The target is HNS binding protein, with this sequence: MTFAEELRQIAKESQDKVANDFISIFRKVAIAAAENGKDAVNMAVSEKEYEEGNRAKISEFLRAEKFTSFTWNYDWQESKPMLYVKF

The starting design is a 66-residue minibinder: SEEEELLRAIKIFARKIRERYPDVKIEEIIIERNFKDGDRVQIIARTKSGEILSFNASVEYILKNQ

Predicted structure:
């Protein structure tokens, strides 16, 4: 394994951890929304969760779970990312 | 004119988005008229992996931060 390959693996493991931590919270928020008769979740995400690799990993989960749609919203002025998921 | 400023803001915002995210495809541009807080531009783009990204900012902010 080259040093560059080692770095890529470390980044992937970090992305997996960030995504899994987010998914744990998302599951709780989504269940609560569904229990209140909602058909969507709109929740804040961190700048770290919005980073391309982390975001892509979270998006993979959302696609695999067959949510109706999801959108990553970013307020460019305030630097505030949000995730909207419709179910 | 207000229309000229809006068109200019749209061009600037799209350019900044492409600079930051060079592989996205811009699919939709939405103008939100807001008489209290000023107009906002929303640009909807799609990543290569199919993610939908929505970016928003006020026209005033965009023009000040070219």

The site combines a strand of the target (F70 to D75), the loop after it (W76, Q77) and a helical face (Y50, E52, R55, A56, S59, R63). The binder pairs its third strand with the target's strand through backbone hydrogen bonds and leans its first helix on target W76.

All structures and binding changes here come from a structure prediction model's assessment of each interface, not from measurements. Each mutant carries swaps in the binder and is compared with the baseline, the best design so far.

What does I52W+N56I do in the binder's third strand? Predicted affinity hardly moves, so the starting design remains the baseline. Position 52 stops packing against target T71 and position 56 loses one hydrogen bond to target Y74, but the backbone pairing survives at both. Such bonds need no particular side chain, which may explain the tolerance.

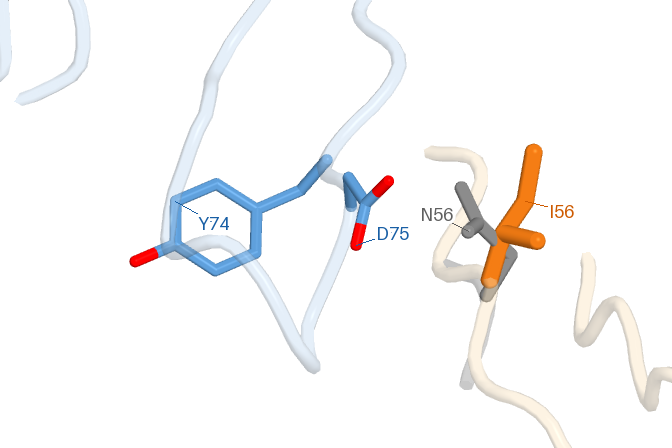
N56I beside target Y74 and D75, with the old side chain gray, the new one orange and target residues blue. Here and below, any dashes link polar atoms that lie close in one sampled model; only those that persist from model to model count as bonds in the text.

How does R40D+E51Q+L53G fare? It is a far poorer predicted binder. In the baseline, binder R40 and E51 form salt bridges with target D75 and R55, while binder L53 rests against target R55 and W72. The mutant reverses one charge, removes another and deletes the leucine side chain. The model cannot place it reliably, and no single swap can be blamed.

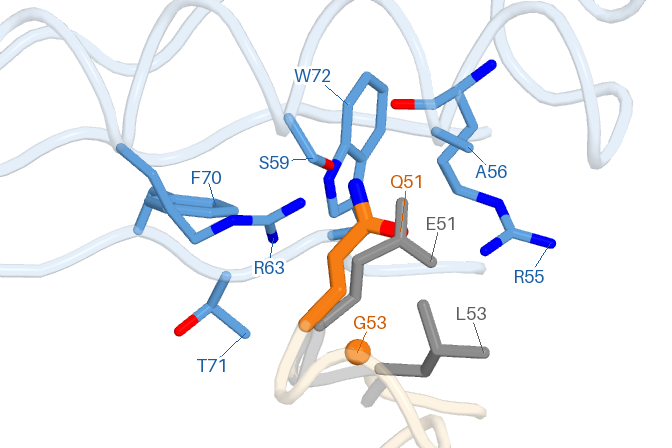
E51Q and L53G laid onto the baseline's pose, near target R55, S59 and W72.

What about Y61L, in the second helix? Predicted affinity falls. Both tyrosine and leucine lie against target Q77, so the contacts alone do not explain the loss. A flat ring may cover the glutamine better than a branched side chain does.

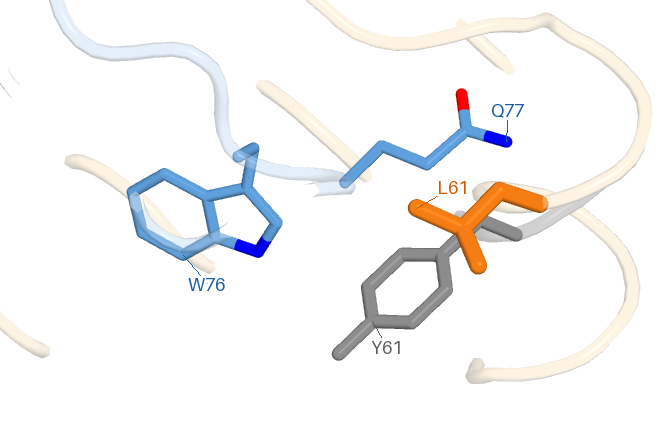
Y61L next to target W76 and Q77.

What happens with R20L, in the first helix? This swap is predicted to impair binding. Leucine still touches target W76, as arginine does, but the tryptophan loses binder Y21 as a neighbor and gains binder Y61. The longer arginine may support a better arrangement around the ring.

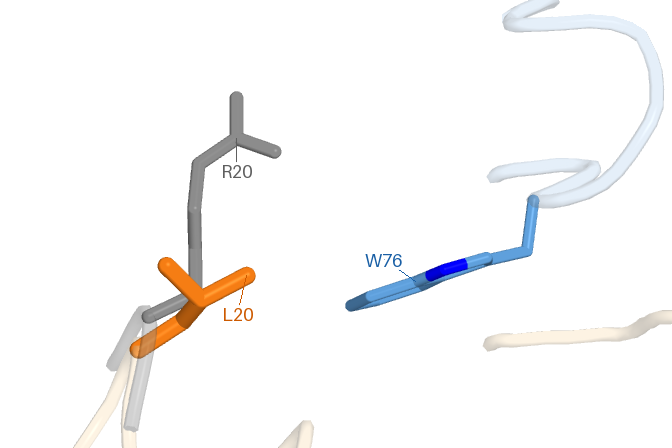
R20L beside target W76.

Does E51G+S58A, at opposite ends of the third strand, make a difference? By the model, this mutant is much less likely to bind. Glycine gives up the salt bridge to target R55 and the hydrogen bonds to target S59 and the A56 backbone. Alanine only grazes target Q77, where serine makes a hydrogen bond, and binder I52 comes off target T71. Both ends lose polar contacts, so either could contribute.

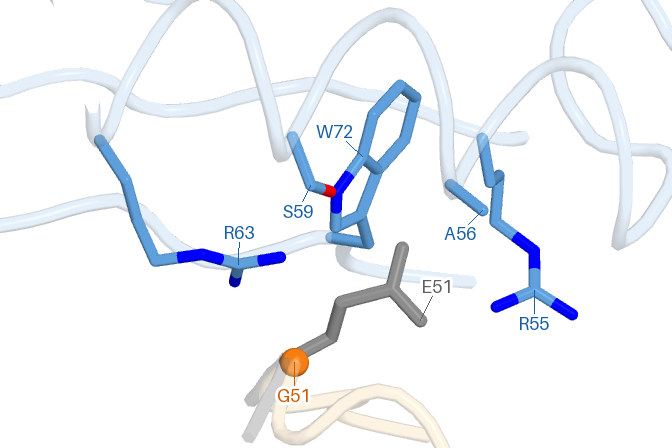
E51G among target R55, A56, S59, R63 and W72.

Where does L53I+N56S leave the design? Predicted binding is about level, and the baseline stays. Isoleucine makes only glancing contact with target Y50, R55 and W72, while serine keeps the strand pairing and adds a hydrogen bond to target N73. Binder E51 lets go of target A56 and S59 but retains its salt bridge. Gains and losses may cancel.

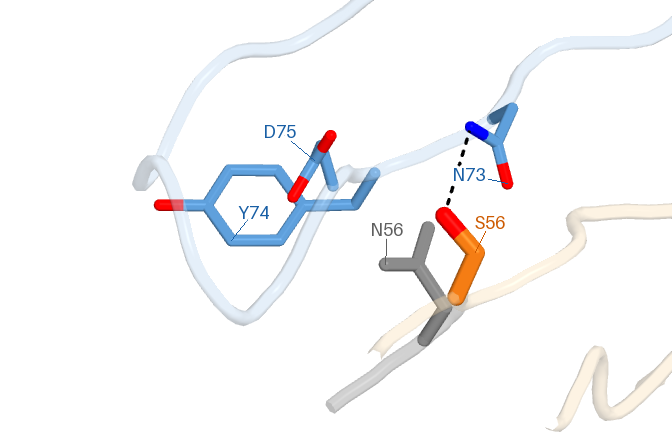
N56S alongside target N73, Y74 and D75.

What comes of L53R+Y61H? Predicted affinity drops steeply, and no dependable complex emerges. Arginine would put a positive charge where leucine meets the target's own R55, a plausible source of repulsion. Histidine also changes the ring beside target Q77, so the two effects cannot be separated.

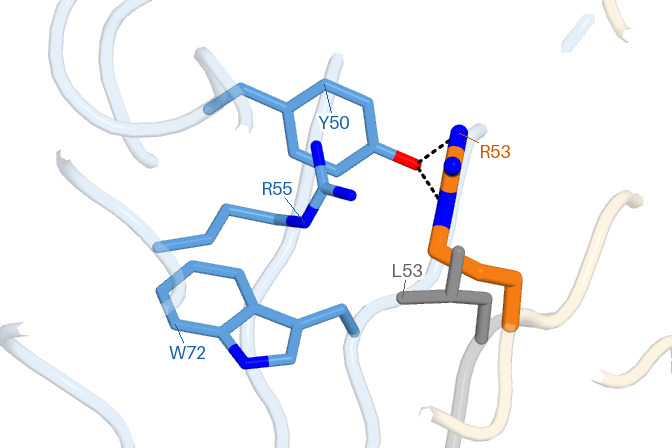
L53R near target Y50, R55 and W72.

And the opposite charge, L53D, on its own? It is predicted to impair binding severely, leaving the model unsure where the binder sits. An acid near target R55 sounds attractive, but the leucine it replaces packs against both that arginine and target W72. Short, charged aspartate probably cannot supply the nonpolar surface this spot needs.

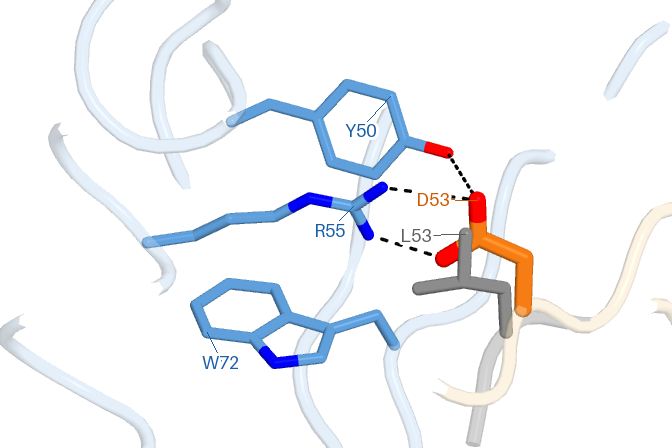
L53D with target Y50, R55 and W72.

What does S58P do at the end of the third strand? Predicted affinity rises, and this mutant becomes the baseline. Serine's hydrogen bond to target Q77 gives way to packing by the proline ring. Proline often disrupts strands, but this one lies beyond the stretch paired with the target, where its rigidity may help.

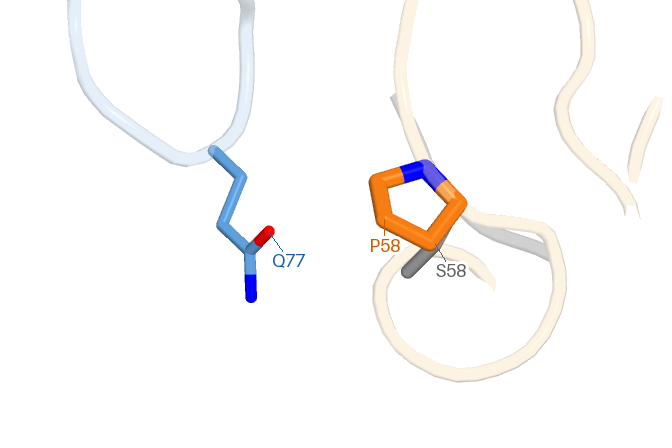
S58P beside target Q77.

How does the new baseline take F13Y+R40K+E51K? The result is far less likely to bind, by the model, which finds no convincing placement. Tyrosine adds a hydroxyl to a ring that meets target W76, and K40 alters the partner of target D75. E51K would set a positive charge against target R55, making it a reasonable suspect, though it is not tested alone.

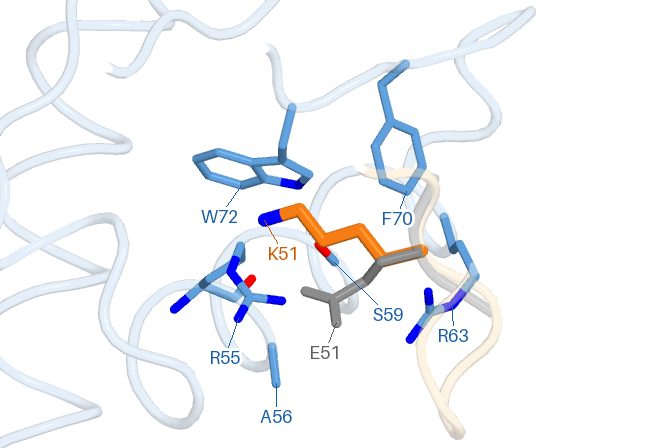
E51K laid onto the baseline's pose, near target R55, S59 and R63.

What is the effect of F55L+Y61K? This is a much poorer predicted binder, again without a trustworthy pose. In the baseline, binder F55 reaches from the third strand to target Y74 and W76, and binder Y61 covers target Q77. Removing both rings probably strips too much packing from this end of the site.

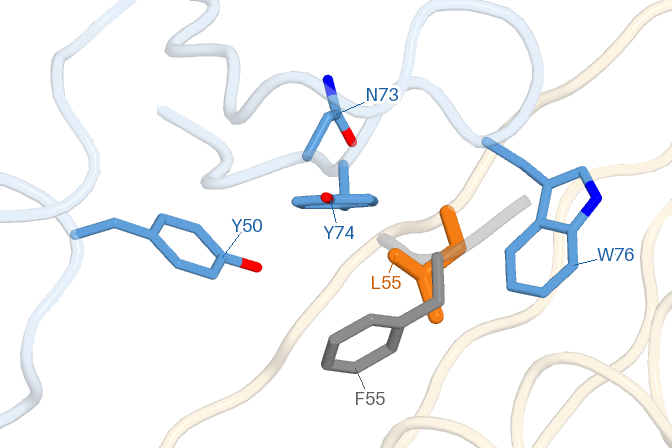
F55L among target Y50, N73, Y74 and W76.

Does F13L, in the first helix, change anything? Predicted affinity declines. Leucine keeps the contact with target W76, and binder K16 even joins in, so no lost contact accounts for the result. Phenylalanine may simply fit the tryptophan better.

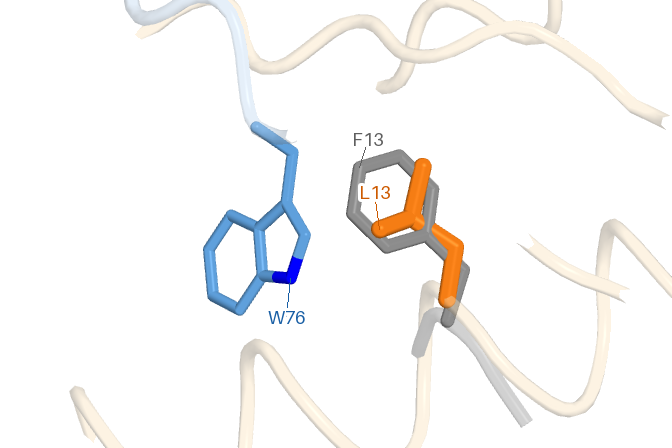
F13L against target W76.

What follows from I17V+T47S+S49Y? The mutant is a better predicted binder, and all three swaps enter the baseline. Binder V17 still meets target W76, and position 47 still just brushes target R55. In the loop before the third strand, Y49 keeps a backbone hydrogen bond to target R63 and adds packing against target E52 and A56. That extra coverage is a plausible cause, though not isolated. Binder D23 also ends up near the like-charged target E52.

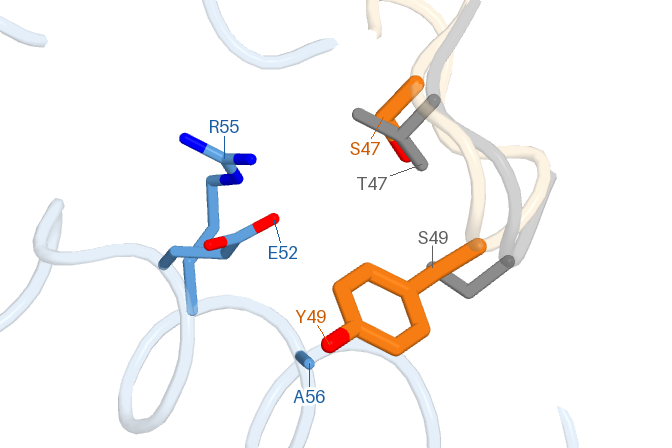
S49Y and T47S near target E52, R55 and A56.

How about S47Q+L53F? Together they are predicted to impair binding. Glutamine remains marginal to target R55, phenylalanine adds target Y50 to leucine's contacts, and binder Y21 gains a hydrogen bond to that tyrosine. However, binder Y49 loses its packing against target E52 and A56, as does binder E51 against target R55. The larger ring may be displacing its neighbors.

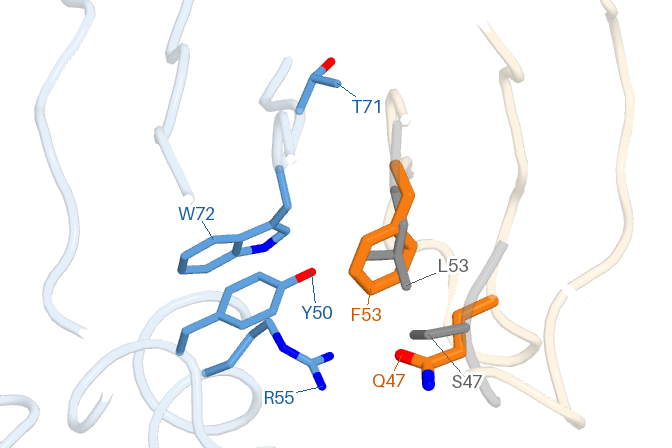
L53F and S47Q with target Y50, R55, T71 and W72.

What does the loop swap D23T bring? Predicted affinity is essentially unchanged, and the swap is not kept. Threonine replaces the like-charge encounter with target E52 by a hydrogen bond. That looks favorable, but the original repulsion may be weak, perhaps screened by water.

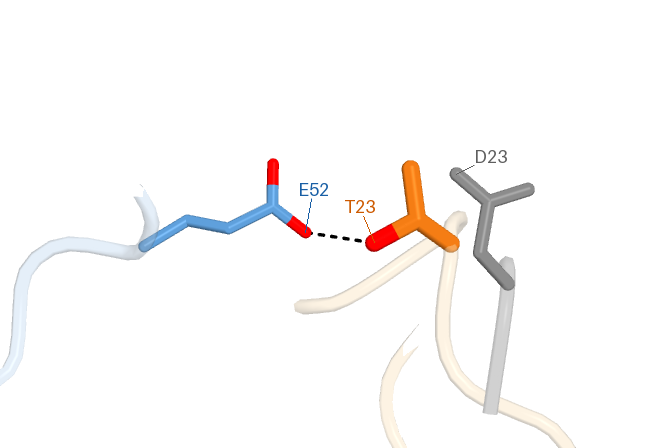
D23T beside target E52.

What does R40K do alone, in the second strand? By the model, the mutant is about as likely to bind, so the baseline holds. The salt bridge to target D75 disappears, along with one hydrogen bond from binder N56 to target Y74. Neither seems to carry much weight.

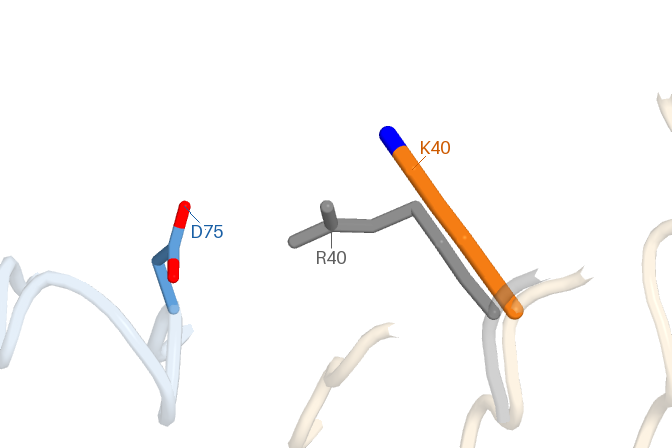
R40K and target D75.

How does K48R+S54N+Y61R compare? It is a poorer predicted binder. Loop position 48 keeps its salt bridge to target E52, position 54 keeps its strand pairing and its contacts with target N73, and position 61 still meets target Q77. These contacts offer no explanation, although losing the Y61 ring would echo Y61L.

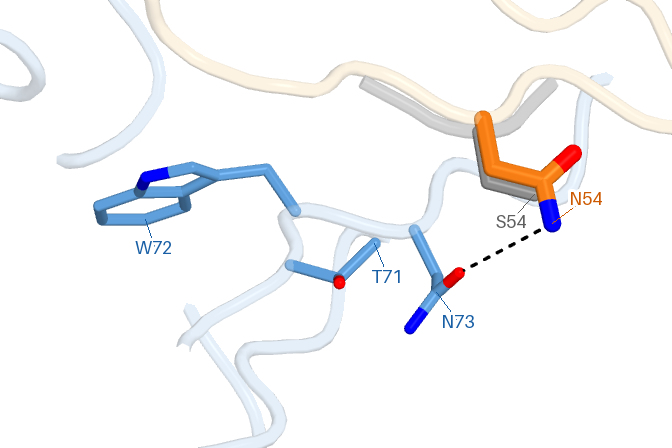
S54N alongside target T71, W72 and N73.

What happens with E51Q by itself? Predicted affinity falls sharply. Glutamine still touches target R55 and hydrogen-bonds to it, but the salt bridge and the contacts with target S59 are gone. The two side chains are nearly the same size, and L53I+N56S sheds those serine contacts with little net effect, so the negative charge appears to be what matters.

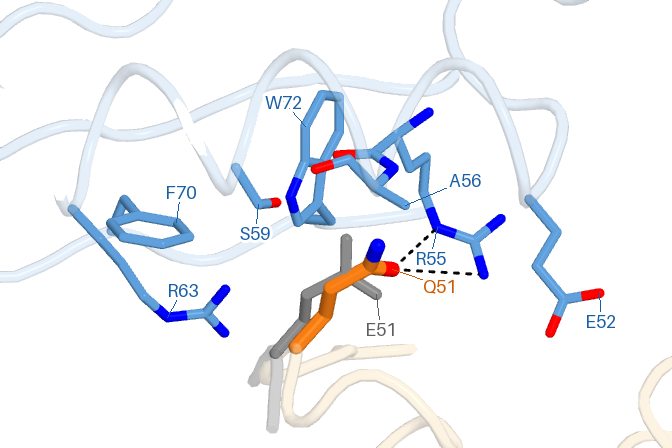
E51Q among target residues including R55, S59 and W72.

Where does K11A+S54T land? It is predicted to improve binding and becomes the baseline. Position 11, in the first helix, has no lasting target contact before or after. T54 keeps the backbone bonds to target W72 and Y74 and the hydrogen bond to target N73, though no longer packing against it, and binder N56 loses one bond to target Y74. The contacts do not explain the gain. Threonine favors strands and alanine favors helices, so either may steady the binder's fold.

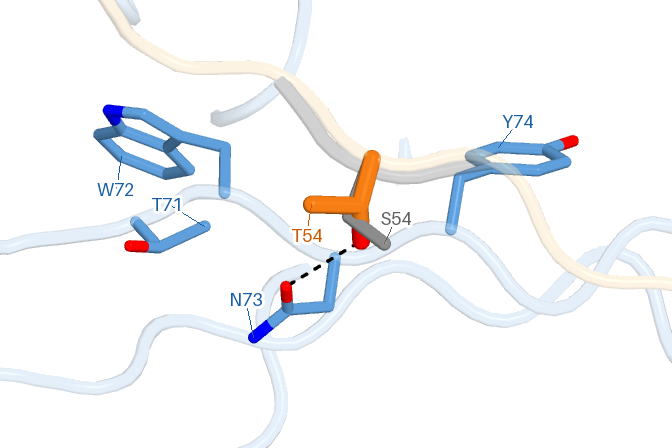
S54T across from target T71, W72, N73 and Y74.

The best design carries K11A+I17V+T47S+S49Y+S54T+S58P. It is a far better predicted binder than the start, with a confidently modelled interface.

Its sequence is: SEEEELLRAIAIFARKVRERYPDVKIEEIIIERNFKDGDRVQIIARSKYGEILTFNAPVEYILKNQ

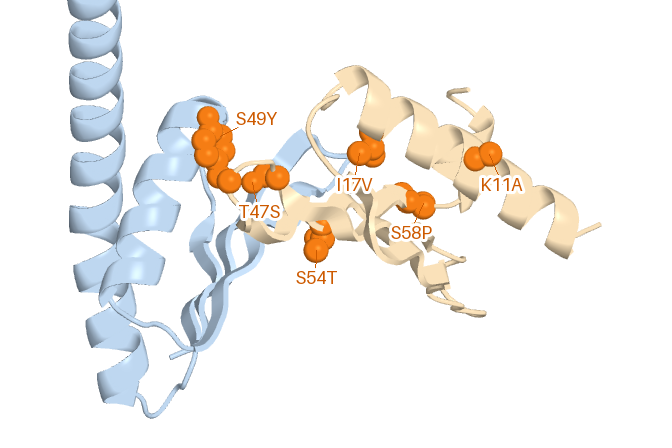
The final complex, with the target pale blue, the binder pale orange and side chains that differ from the start as orange spheres.

So what does this target want? The predictions favor a binder strand whose positions 52, 54 and 56 pair with the backbone of target W72, Y74 and W76. Positions 52 and 56 appear to tolerate different side chains. Position 51 needs a negative charge, here glutamate, facing target R55, and position 53 suits a medium-sized nonpolar side chain against target R55 and W72.

Around target W76 and Q77, the model prefers aromatic rings at binder positions 13 and 61, arginine at 20 and proline at 58. It also favors designs with binder F55 against target Y74 and W76, binder Y49 on the target's helical face and threonine at 54, although that evidence comes from combined swaps.

The changes to avoid, by these predictions, are removing or reversing the charge at 51, putting a charge at 53 (and probably glycine or a bulky ring), and trading binder F13, R20 or Y61 for leucine. Charge pairs are not equally valuable: the bridge to target D75 can go with little predicted effect, while the one to target R55 should stay.